A nanobody interface with a bacterial NUDIX domain protein

The starting design is a 126-residue nanobody set against a NUDIX domain protein from Bacillota, where it covers a helix and the neighbouring loops. Every structure and outcome described here is a computational prediction of that interface, and none is a laboratory measurement.

Target sequence: MKFNRTLTATVYIVNKDKVLLHNHKKYNTIFPVGGHIEADELPHEAALREAYEESGLKVNLYNDEKQLDLGRVQQLPRPINLLLENIGHEQENIDFIYFATTDTLNLRPGRGESSEFYWLTKEEIISNEDIKPHIREMALRALEYLS

Starting nanobody sequence: QVQLQESGGGLVMTGGSLRLSCAVSGRTSGIYIMAWFRQAPGKEREFVSGMYMIGDDTYSADSVKDRFTISRDKTKNTVYLQMNSLKPEDTAVYYCAAIWWLSGKSLLSASSYNYWGQGTQVTVSS

Structure prediction before any mutation:
């Protein structure tokens, strides 16, 4: 069976002890900000763009890699994880996962973006049965790394 | 693969105006922040003004925010610093800088920026 695969970037944004998740207008699923990596776009660029477009937030990416001098080669911020997500109908996303911080809780969602945003604590994430397992795991790890 | 080239510096009288330009060439997609820094003789490089390339939000140091304005021309890949009401203490070499993403560092810190121009001298005389 063949799967149609696309590249996506996802950002778990942390402020203090809370991580940002949201629910789209038509979906029953609570998930982080993110979206497709566009043609001619690097994964971290998509992460920064989607964070801004969906939430209005400017973010500071978590990156624990040493900055190297590689001459003509440019080192990129490494995603914290890379997930293969089966989204049904023989479709899969190769999802570049980033963790990030922001200095403010003030949201300015882009035109036509979800209006139901949640700043969730560790306890709220653990107790919410509507959060899918991979999202719960990544959100809890983002809080562990960044809070 | 990114090159930054400042221009527009020079000698100006107190109270005058200058407009600095920073031309960006090479691989320009994905730049997150462009900023201006300055360095007076015997001093460390200090933040002047910066701009997020997404959303065009700007930030300026308190000492200049009523006099200096950062802006850009999206069609030319050029960032500007409009400097008005210049004072002798504004005398410095002005540098354009760029960063592709922030990681654990302040946008106000020179150490956060990966790419730098060669600088343009601004001299404000009495």
């Amino acid at each position: 069976m063949k799967f149609n695969r696309t590249l996506t970037a996802t950002v778990y944004i942390v402020n203090k002890d809370k991580v940002l998740l949201h629910n789209h207008k038509k979906y029953n699923t609570i998930f982080p900000v993110g979206g497709h990596i566009e043609a001619d776009e690097l994964p971290h660029e998509a992460a920064l763009r989607e964070a801004y477009e969906e939430s209005g937030l400017k973010v500071n990416l978590y990156n624990d890699e040493k900055q190297l001098d590689l001459g003509r080669v440019q080192q990129l911020p490494r995603p914290i994880n890379l997930l293969l997500e089966n989204i049904g109908h023989e479709q899969e996303n190769i999802d570049f996962i980033y963790f990030a911080t922001t200095d403010t809780l003030n949201l300015r969602p882009g035109r036509g973006e979800s209006s139901e945003f949640y700043w969730l604590t560790k306890e709220e994430i653990i107790s919410n049965e509507d959060i899918k397992p991979h999202i719960r795991e990544m959100a809890l790890r983002a809080l562990e790394y960044l809070s | 693969q990114v090159q930054l080239q400042e221009s527009g510096g020079g000698l100006v009288m107190t109270g005058g105006s200058l407009r600095l330009s920073c031309a960006v060439s090479g691989r320009t997609s994905g730049i997150y922040i462009m900023a201006w820094f300055r360095q007076a003789p015997g001093k460390e490089r200090e933040f002047v003004s910066g701009m997020y390339m997404i959303g065009d939000d700007t930030y300026s140091a308190d000492s200049v925010k009523d006099r200096f304005t950062i802006s850009r021309d999206k069609t030319k890949n050029t960032v500007y610093l409009q400097m008005n009401s210049l004072k002798p203490e504004d005398t410095a070499v002005y540098y354009c800088a760029a960063i592709w993403w922030l990681s654990g560092k302040s946008l106000l810190s020179a150490s956060s920026y990966n790419y730098w121009g060669q600088g343009t001298q601004v001299t404000v005389s009495s």

Numbering runs sequentially along each chain, without an antibody scheme. The binder's CDR1 lies against target Leu42, Leu48 and Val59, and its CDR2 meets target Tyr52 and Lys58. CDR3 follows the target backbone at Asn60 and Leu61 and reaches His44, Gln74 and Pro77. Substitutions are always in the binder, and each mutant is built from and compared with the working design, the best so far.

The first mutant combines Gly55Ser in CDR2 with Leu102Tyr and Gly104Glu in CDR3. Gly55 grazes target Tyr52, Leu102 rests on target Asn60 and pairs backbones with Leu61, and the Gly104 backbone hydrogen bonds to Asn60. It scores far below the starting design. No reliable binding mode emerges, perhaps because larger residues crowd these close approaches.

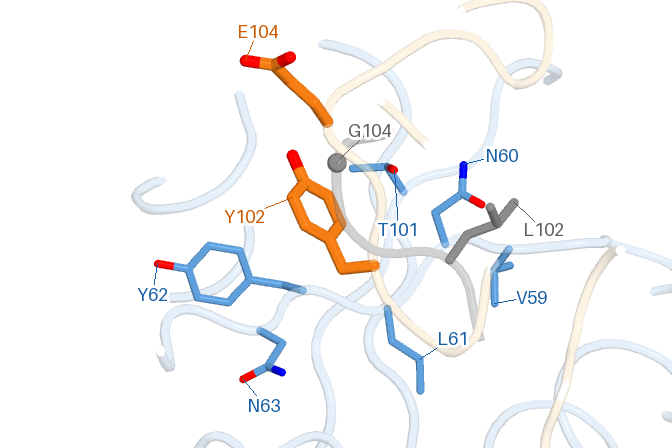
Leu102Tyr and Gly104Glu near target Asn60 and Leu61, with old side chains gray, new ones orange and target residues blue. Dashes in these pictures mark polar contacts in a single prediction; the discussion ignores those that don't recur across predictions.

Ser103Arg replaces a CDR3 serine that hydrogen bonds with target Asn60 and the Leu61 backbone. Predicted binding is essentially unchanged, and the serine stays. Arginine lies against target Gln67 instead, which may offset the lost bonds.

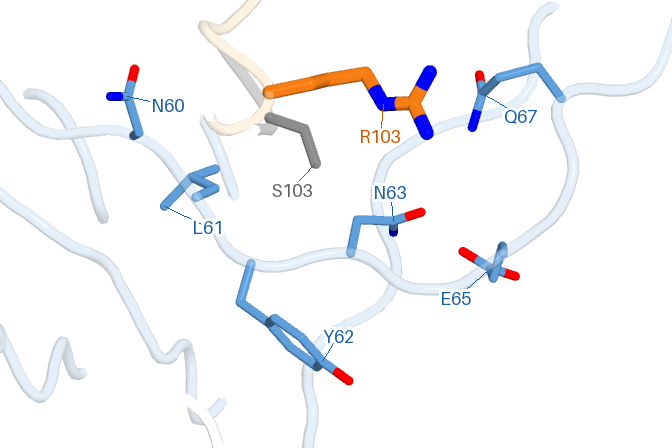
Ser103Arg with target Asn60, Leu61 and Gln67.

Tyr32Phe, Asp57Glu and Ser103Asn alter all three loops. Besides the serine, they replace Tyr32, which leans on target Leu48 and hydrogen bonds to the Val59 backbone, and Asp57, which forms a salt bridge with target Lys58. Predicted binding is much weaker, and the mutant cannot be placed with confidence. Even conservative changes can remove a hydroxyl or displace a charge, and either could matter here.

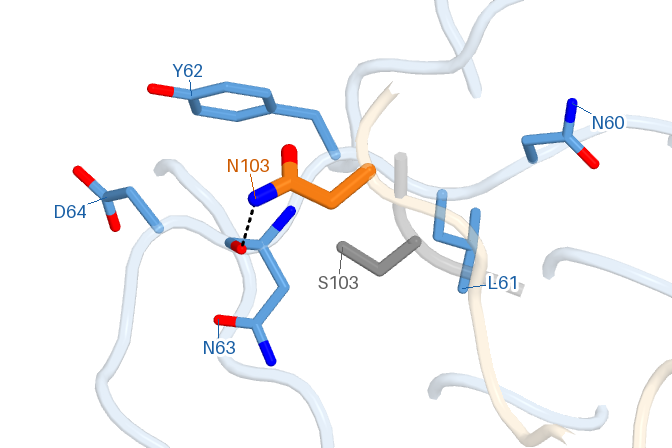
Ser103Asn beside target Asn60, Leu61 and Tyr62.

The next mutant carries Gly30Leu, Tyr32Gly and Tyr115Gly. Gly30 brushes target Glu45, Tyr32 holds Leu48 and Val59, and Tyr115 in CDR3 hydrogen bonds to target Gln74. The combination scores far below the working design. Its position is uncertain, plausibly because removing two aromatic side chains costs both packing and hydrogen bonding.

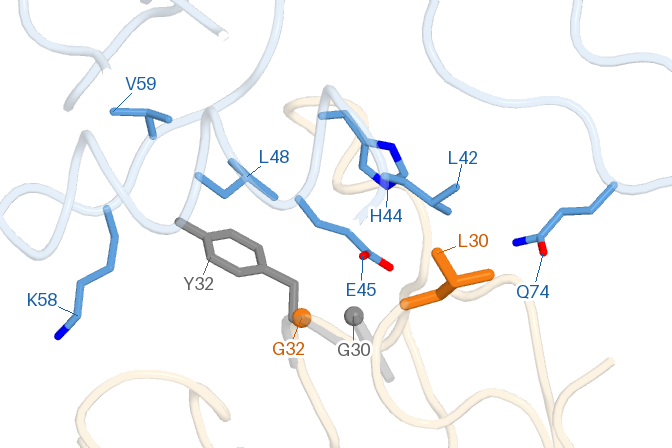
Gly30Leu and Tyr32Gly, overlaid on the earlier pose, near target Glu45, Leu48 and Val59.

Tyr32Phe returns alongside Ile33Ala and Trp100Lys. The tyrosine contacts target Leu48 and Val59, Ile33 has no lasting partner on the target, and Trp100 in CDR3 lies against target Gln74. Much weaker binding is predicted, with no dependable pose. The recurring loss of the Tyr32 hydroxyl is suggestive, although the other substitutions could be responsible.

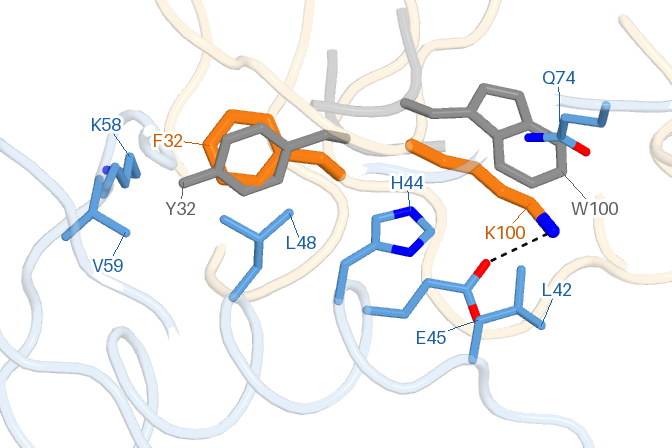
Trp100Lys and Tyr32Phe near target Leu48, Val59 and Gln74.

Trp101Tyr exchanges the CDR3 ring that sits among target His44, Asn63 and Pro77. This mutant scores far above the working design and replaces it. Tyrosine keeps the packing on His44 and Pro77, adds Leu61 and hydrogen bonds to Asn63. The gain belongs to this substitution alone, and suggests that a smaller ring with a polar tip better suits this partly hydrophobic site.

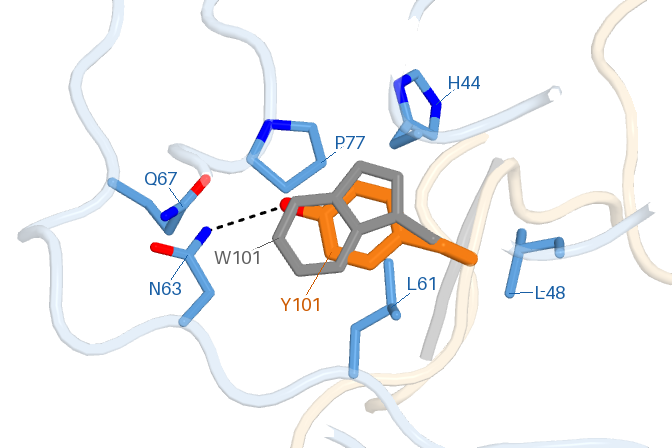
Trp101Tyr among target His44, Leu61, Asn63 and Pro77.

Ile54Leu changes a CDR2 residue resting on target Tyr52, while Leu107Pro changes a CDR3 residue with no steady target contact. Predicted binding is stronger, and both are carried forward. Leucine spreads across target Leu48, Arg49 and Tyr52, so its more distant branch point may fit the helix better. Proline also stays off the target, but could contribute by stiffening its loop.

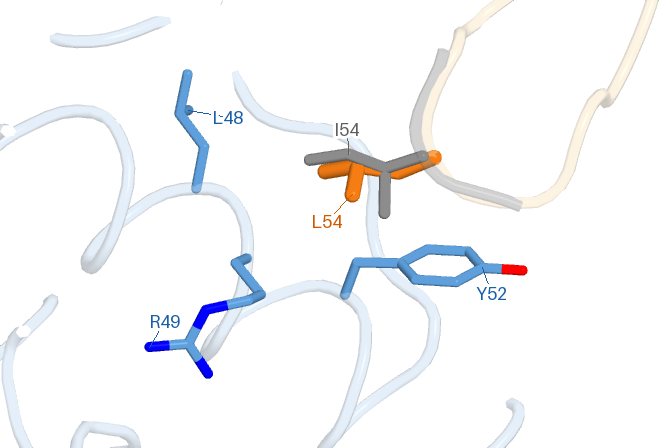
Ile54Leu against target Leu48, Arg49 and Tyr52.

Leu54Ala and Asp57Gln alter that leucine on the helix and the aspartate, which now forms salt bridges with target Lys58 and Arg108. The pair scores well below the working design, by a large margin. Alanine reaches only target Tyr52, and glutamine turns to the same ring, packing and hydrogen bonding there. Reduced hydrophobic coverage and the missing charge are both likely costs.

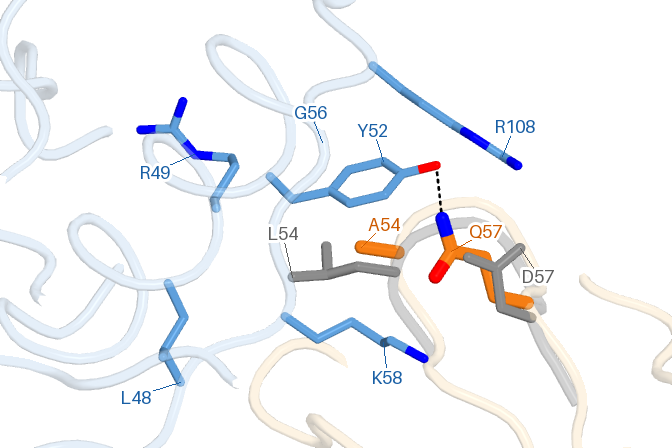
Asp57Gln and Leu54Ala near target Leu48, Tyr52, Lys58 and Arg108.

Arg27Tyr, Gly55Leu and Asp57Leu come next. Arg27 in CDR1 lies on target Leu42 and pairs with Glu45, Gly55 skims target Tyr52, and Asp57 pairs with Lys58 and Arg108. Predicted binding is far weaker, and no convincing complex forms. Removing complementary charges from two loops at once is a plausible cause.

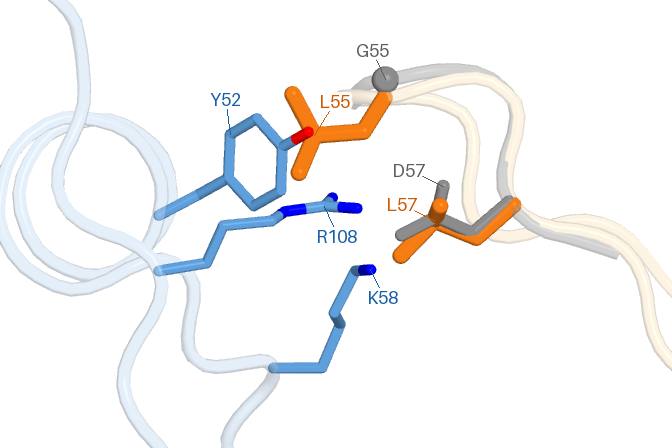
Asp57Leu and Gly55Leu, overlaid on the earlier pose, near target Tyr52, Lys58 and Arg108.

Thr28Ala trims a CDR1 residue that makes no consistent contact with the target. It scores level with the working design and is not retained. Alanine makes no steady contact either, so this side chain seems to matter little.

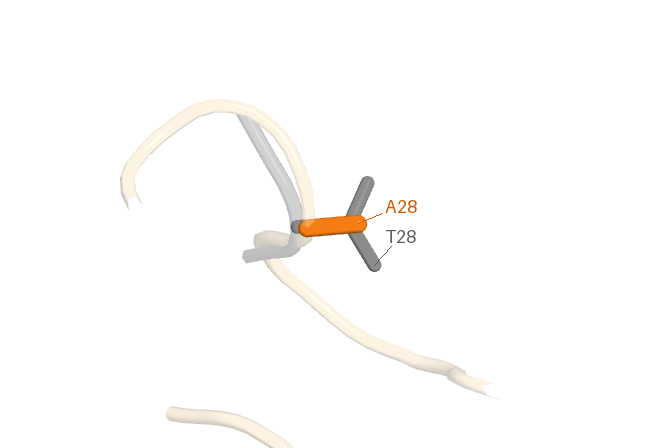
Thr28Ala, with no target residue close enough to be drawn.

Ile99Val, Trp100Gln and Ser112Ala all fall in CDR3, where of the three only Trp100 steadily touches the target, at Gln74. The mutant scores above the working design and takes its place. Gln100 hydrogen bonds to target Gln74, while Val99 and Ala112 remain out of contact. A smaller residue may fit better at position 100, but indirect effects of the other two cannot be excluded.

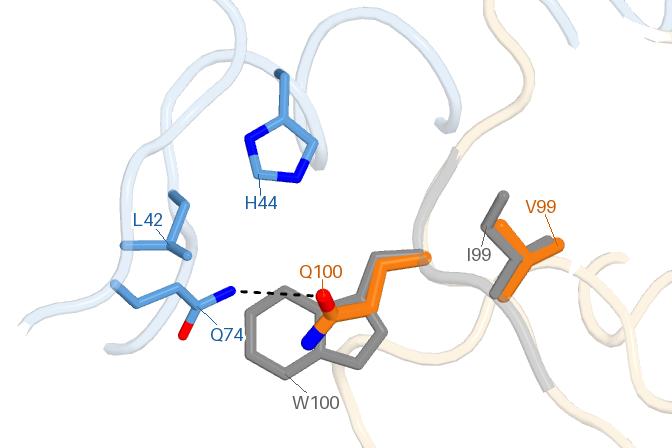
Trp100Gln and Ile99Val near target Leu42, His44 and Gln74.

Gln100Trp and Tyr101Trp restore the original tryptophans, replacing the residues that hydrogen bond to target Gln74 and Asn63. Predicted binding is weaker. Trp100 only skims target His44, Glu45 and Leu48, while Trp101 packs on His44, Leu61, Leu76 and Pro77. Both hydrogen bonds disappear, and binder Arg27 leaves target Leu42. This agrees with the earlier preference for tyrosine at 101.

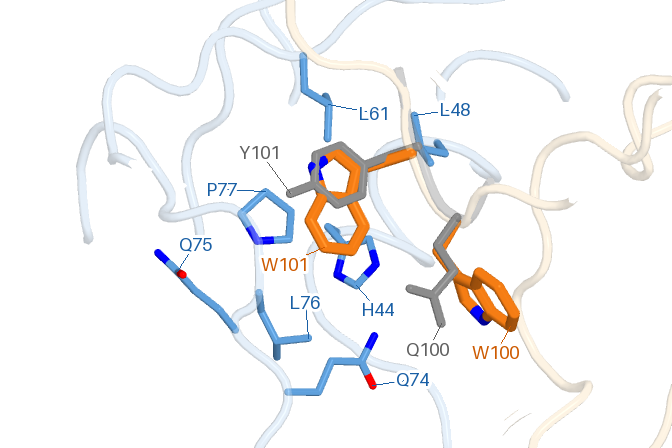
Tyr101Trp and Gln100Trp near target His44, Leu61, Gln74 and Pro77.

Within CDR1, Gly30Pro and Tyr32Phe replace the glycine near target Glu45 and the tyrosine on Leu48 and Val59. The result scores far below the working design. Proline packs against target Glu45, which gains a hydrogen bond from binder Ser29, and phenylalanine meets Leu48 and Lys58 without bonding to Val59. Binder Arg27 loses target Leu42 and Glu45, and Tyr101 loses its bond to Asn63. Either substitution might shift the loop enough to disturb these contacts.

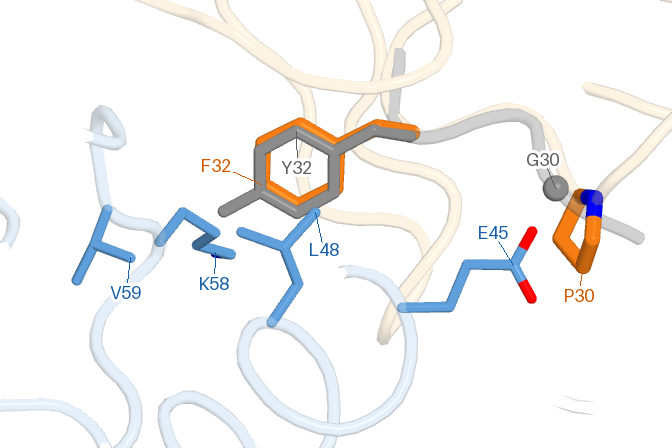
Tyr32Phe and Gly30Pro beside target Glu45, Leu48, Lys58 and Val59.

Another mutant joins Tyr32Gly with Tyr52His and Asp57Asn. Tyr32 sits on target Leu48 and Val59, while the binder's own Tyr52 and Asp57 both press on target Lys58, the aspartate through a salt bridge. Predicted binding is much weaker, and the placement is unreliable. The CDR1 ring and the charge facing Lys58 vanish together, so their likely costs cannot be separated.

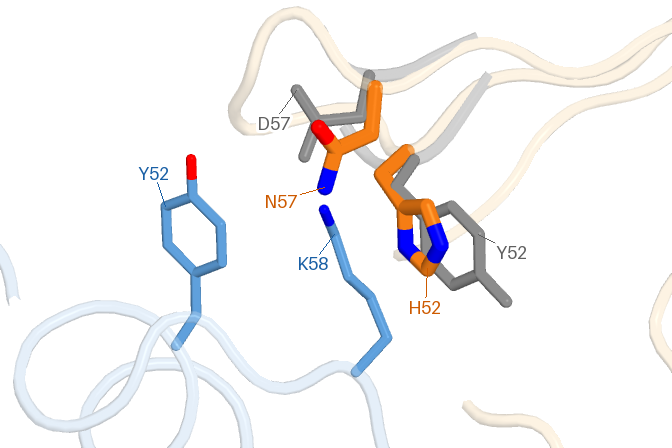
Asp57Asn and Tyr52His, overlaid on the earlier pose, near target Tyr52 and Lys58.

Leu54Met, Gln100Asn and Leu102Tyr change the residues on the target helix, at target Gln74 and along Asn60 and Leu61, respectively. Together they score far below the working design. Methionine and tyrosine keep their predecessors' partners, but the shorter asparagine merely brushes target His44, Leu48 and Gln74, and binder Ser103 loses its backbone bond to Asn60. These modest changes do not fully explain so large a drop.

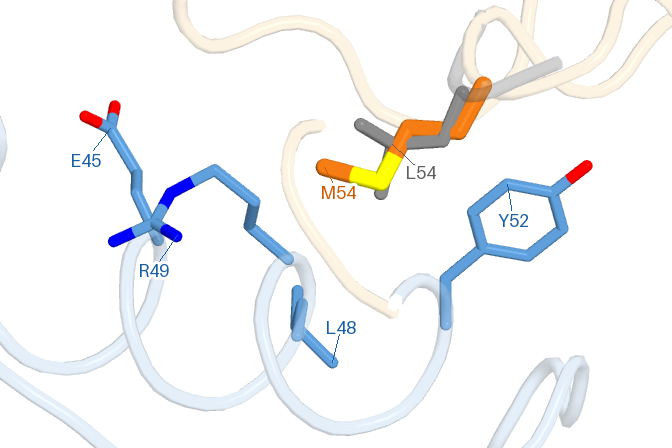
Leu54Met against target Leu48, Arg49 and Tyr52.

Arg27Tyr is next paired with Leu102Ser. The arginine contacts target Leu42 and Glu45 and now also the Asp40 backbone, while the leucine lies along Asn60 and Leu61. Far weaker binding is predicted. Tyrosine packs on target Leu42 and Gln74 without the salt bridge, although the binder's Gly30 backbone gains a bond to Glu45. Serine keeps the leucine's partners, yet binder Ser103 and Gly104 lose their hydrogen bonds to that stretch. The lost charge and a loosened CDR3 may both contribute.

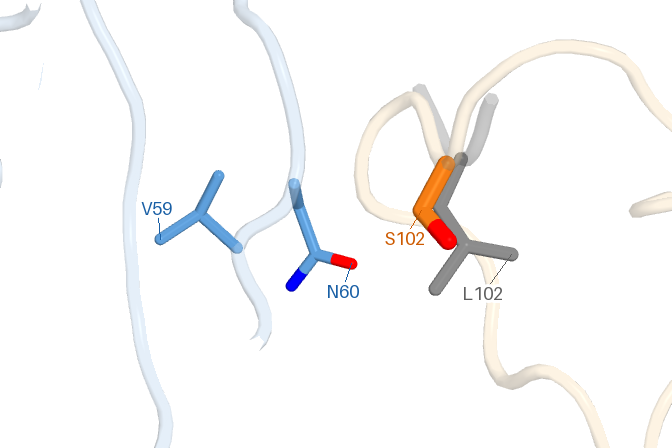
Leu102Ser beside target Val59 and Asn60.

Gln100Ile and Leu102Ile replace the glutamine bonded to target Gln74 and the leucine along Asn60 and Leu61. The mutant scores about the same as the working design and is not adopted. Ile102 preserves the packing and backbone pairing, while Ile100 only lightly touches target His44, Leu48 and Gln74. The hydrogen bond from position 100 therefore appears dispensable, at least in this combination.

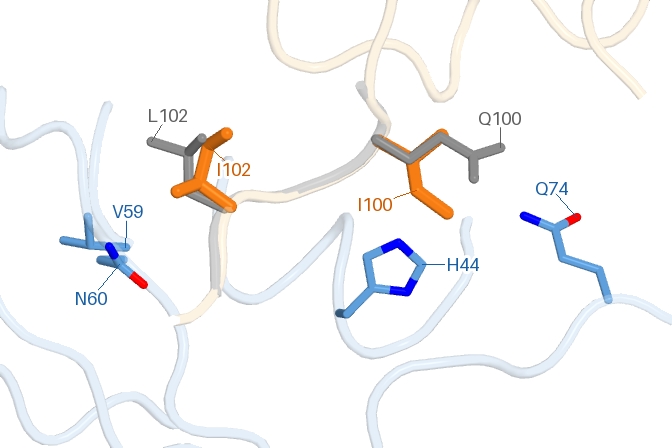
Leu102Ile and Gln100Ile near target His44, Asn60 and Gln74.

The best design overall carries Ile54Leu, Ile99Val, Trp100Gln, Trp101Tyr, Leu107Pro and Ser112Ala. It scores far above the starting design, and its interface is predicted with confidence.

Final nanobody sequence: QVQLQESGGGLVMTGGSLRLSCAVSGRTSGIYIMAWFRQAPGKEREFVSGMYMLGDDTYSADSVKDRFTISRDKTKNTVYLQMNSLKPEDTAVYYCAAVQYLSGKSPLSASAYNYWGQGTQVTVSS

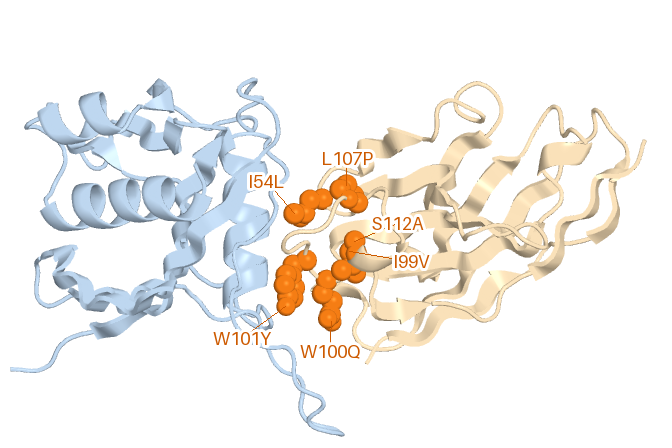
The whole final complex, with the target pale blue, the binder pale orange and side chains that differ from the start as orange spheres.

Against this target, the predictions most clearly favor tyrosine at binder position 101, packed among target His44, Leu61 and Pro77 and bonded to Asn63. They also favor leucine at 54 to cover the helix, and an aliphatic residue such as leucine or isoleucine at 102. Binder residues 102 to 105 supply backbone hydrogen bonds to target Asn60 and Leu61. Position 100 accepts glutamine or isoleucine, and 103 serine or arginine.

The favored designs also keep Arg27 opposite target Glu45, Tyr32 bonded to the Val59 backbone, and the binder's Tyr52 and Asp57 around target Lys58. The predictions argue against returning to tryptophan at 101, removing those charges or the Tyr32 hydroxyl, and enlarging the glycines at 30, 55 and 104. Except at 101, these cautions rest on combined substitutions, so the cost of each alone remains uncertain.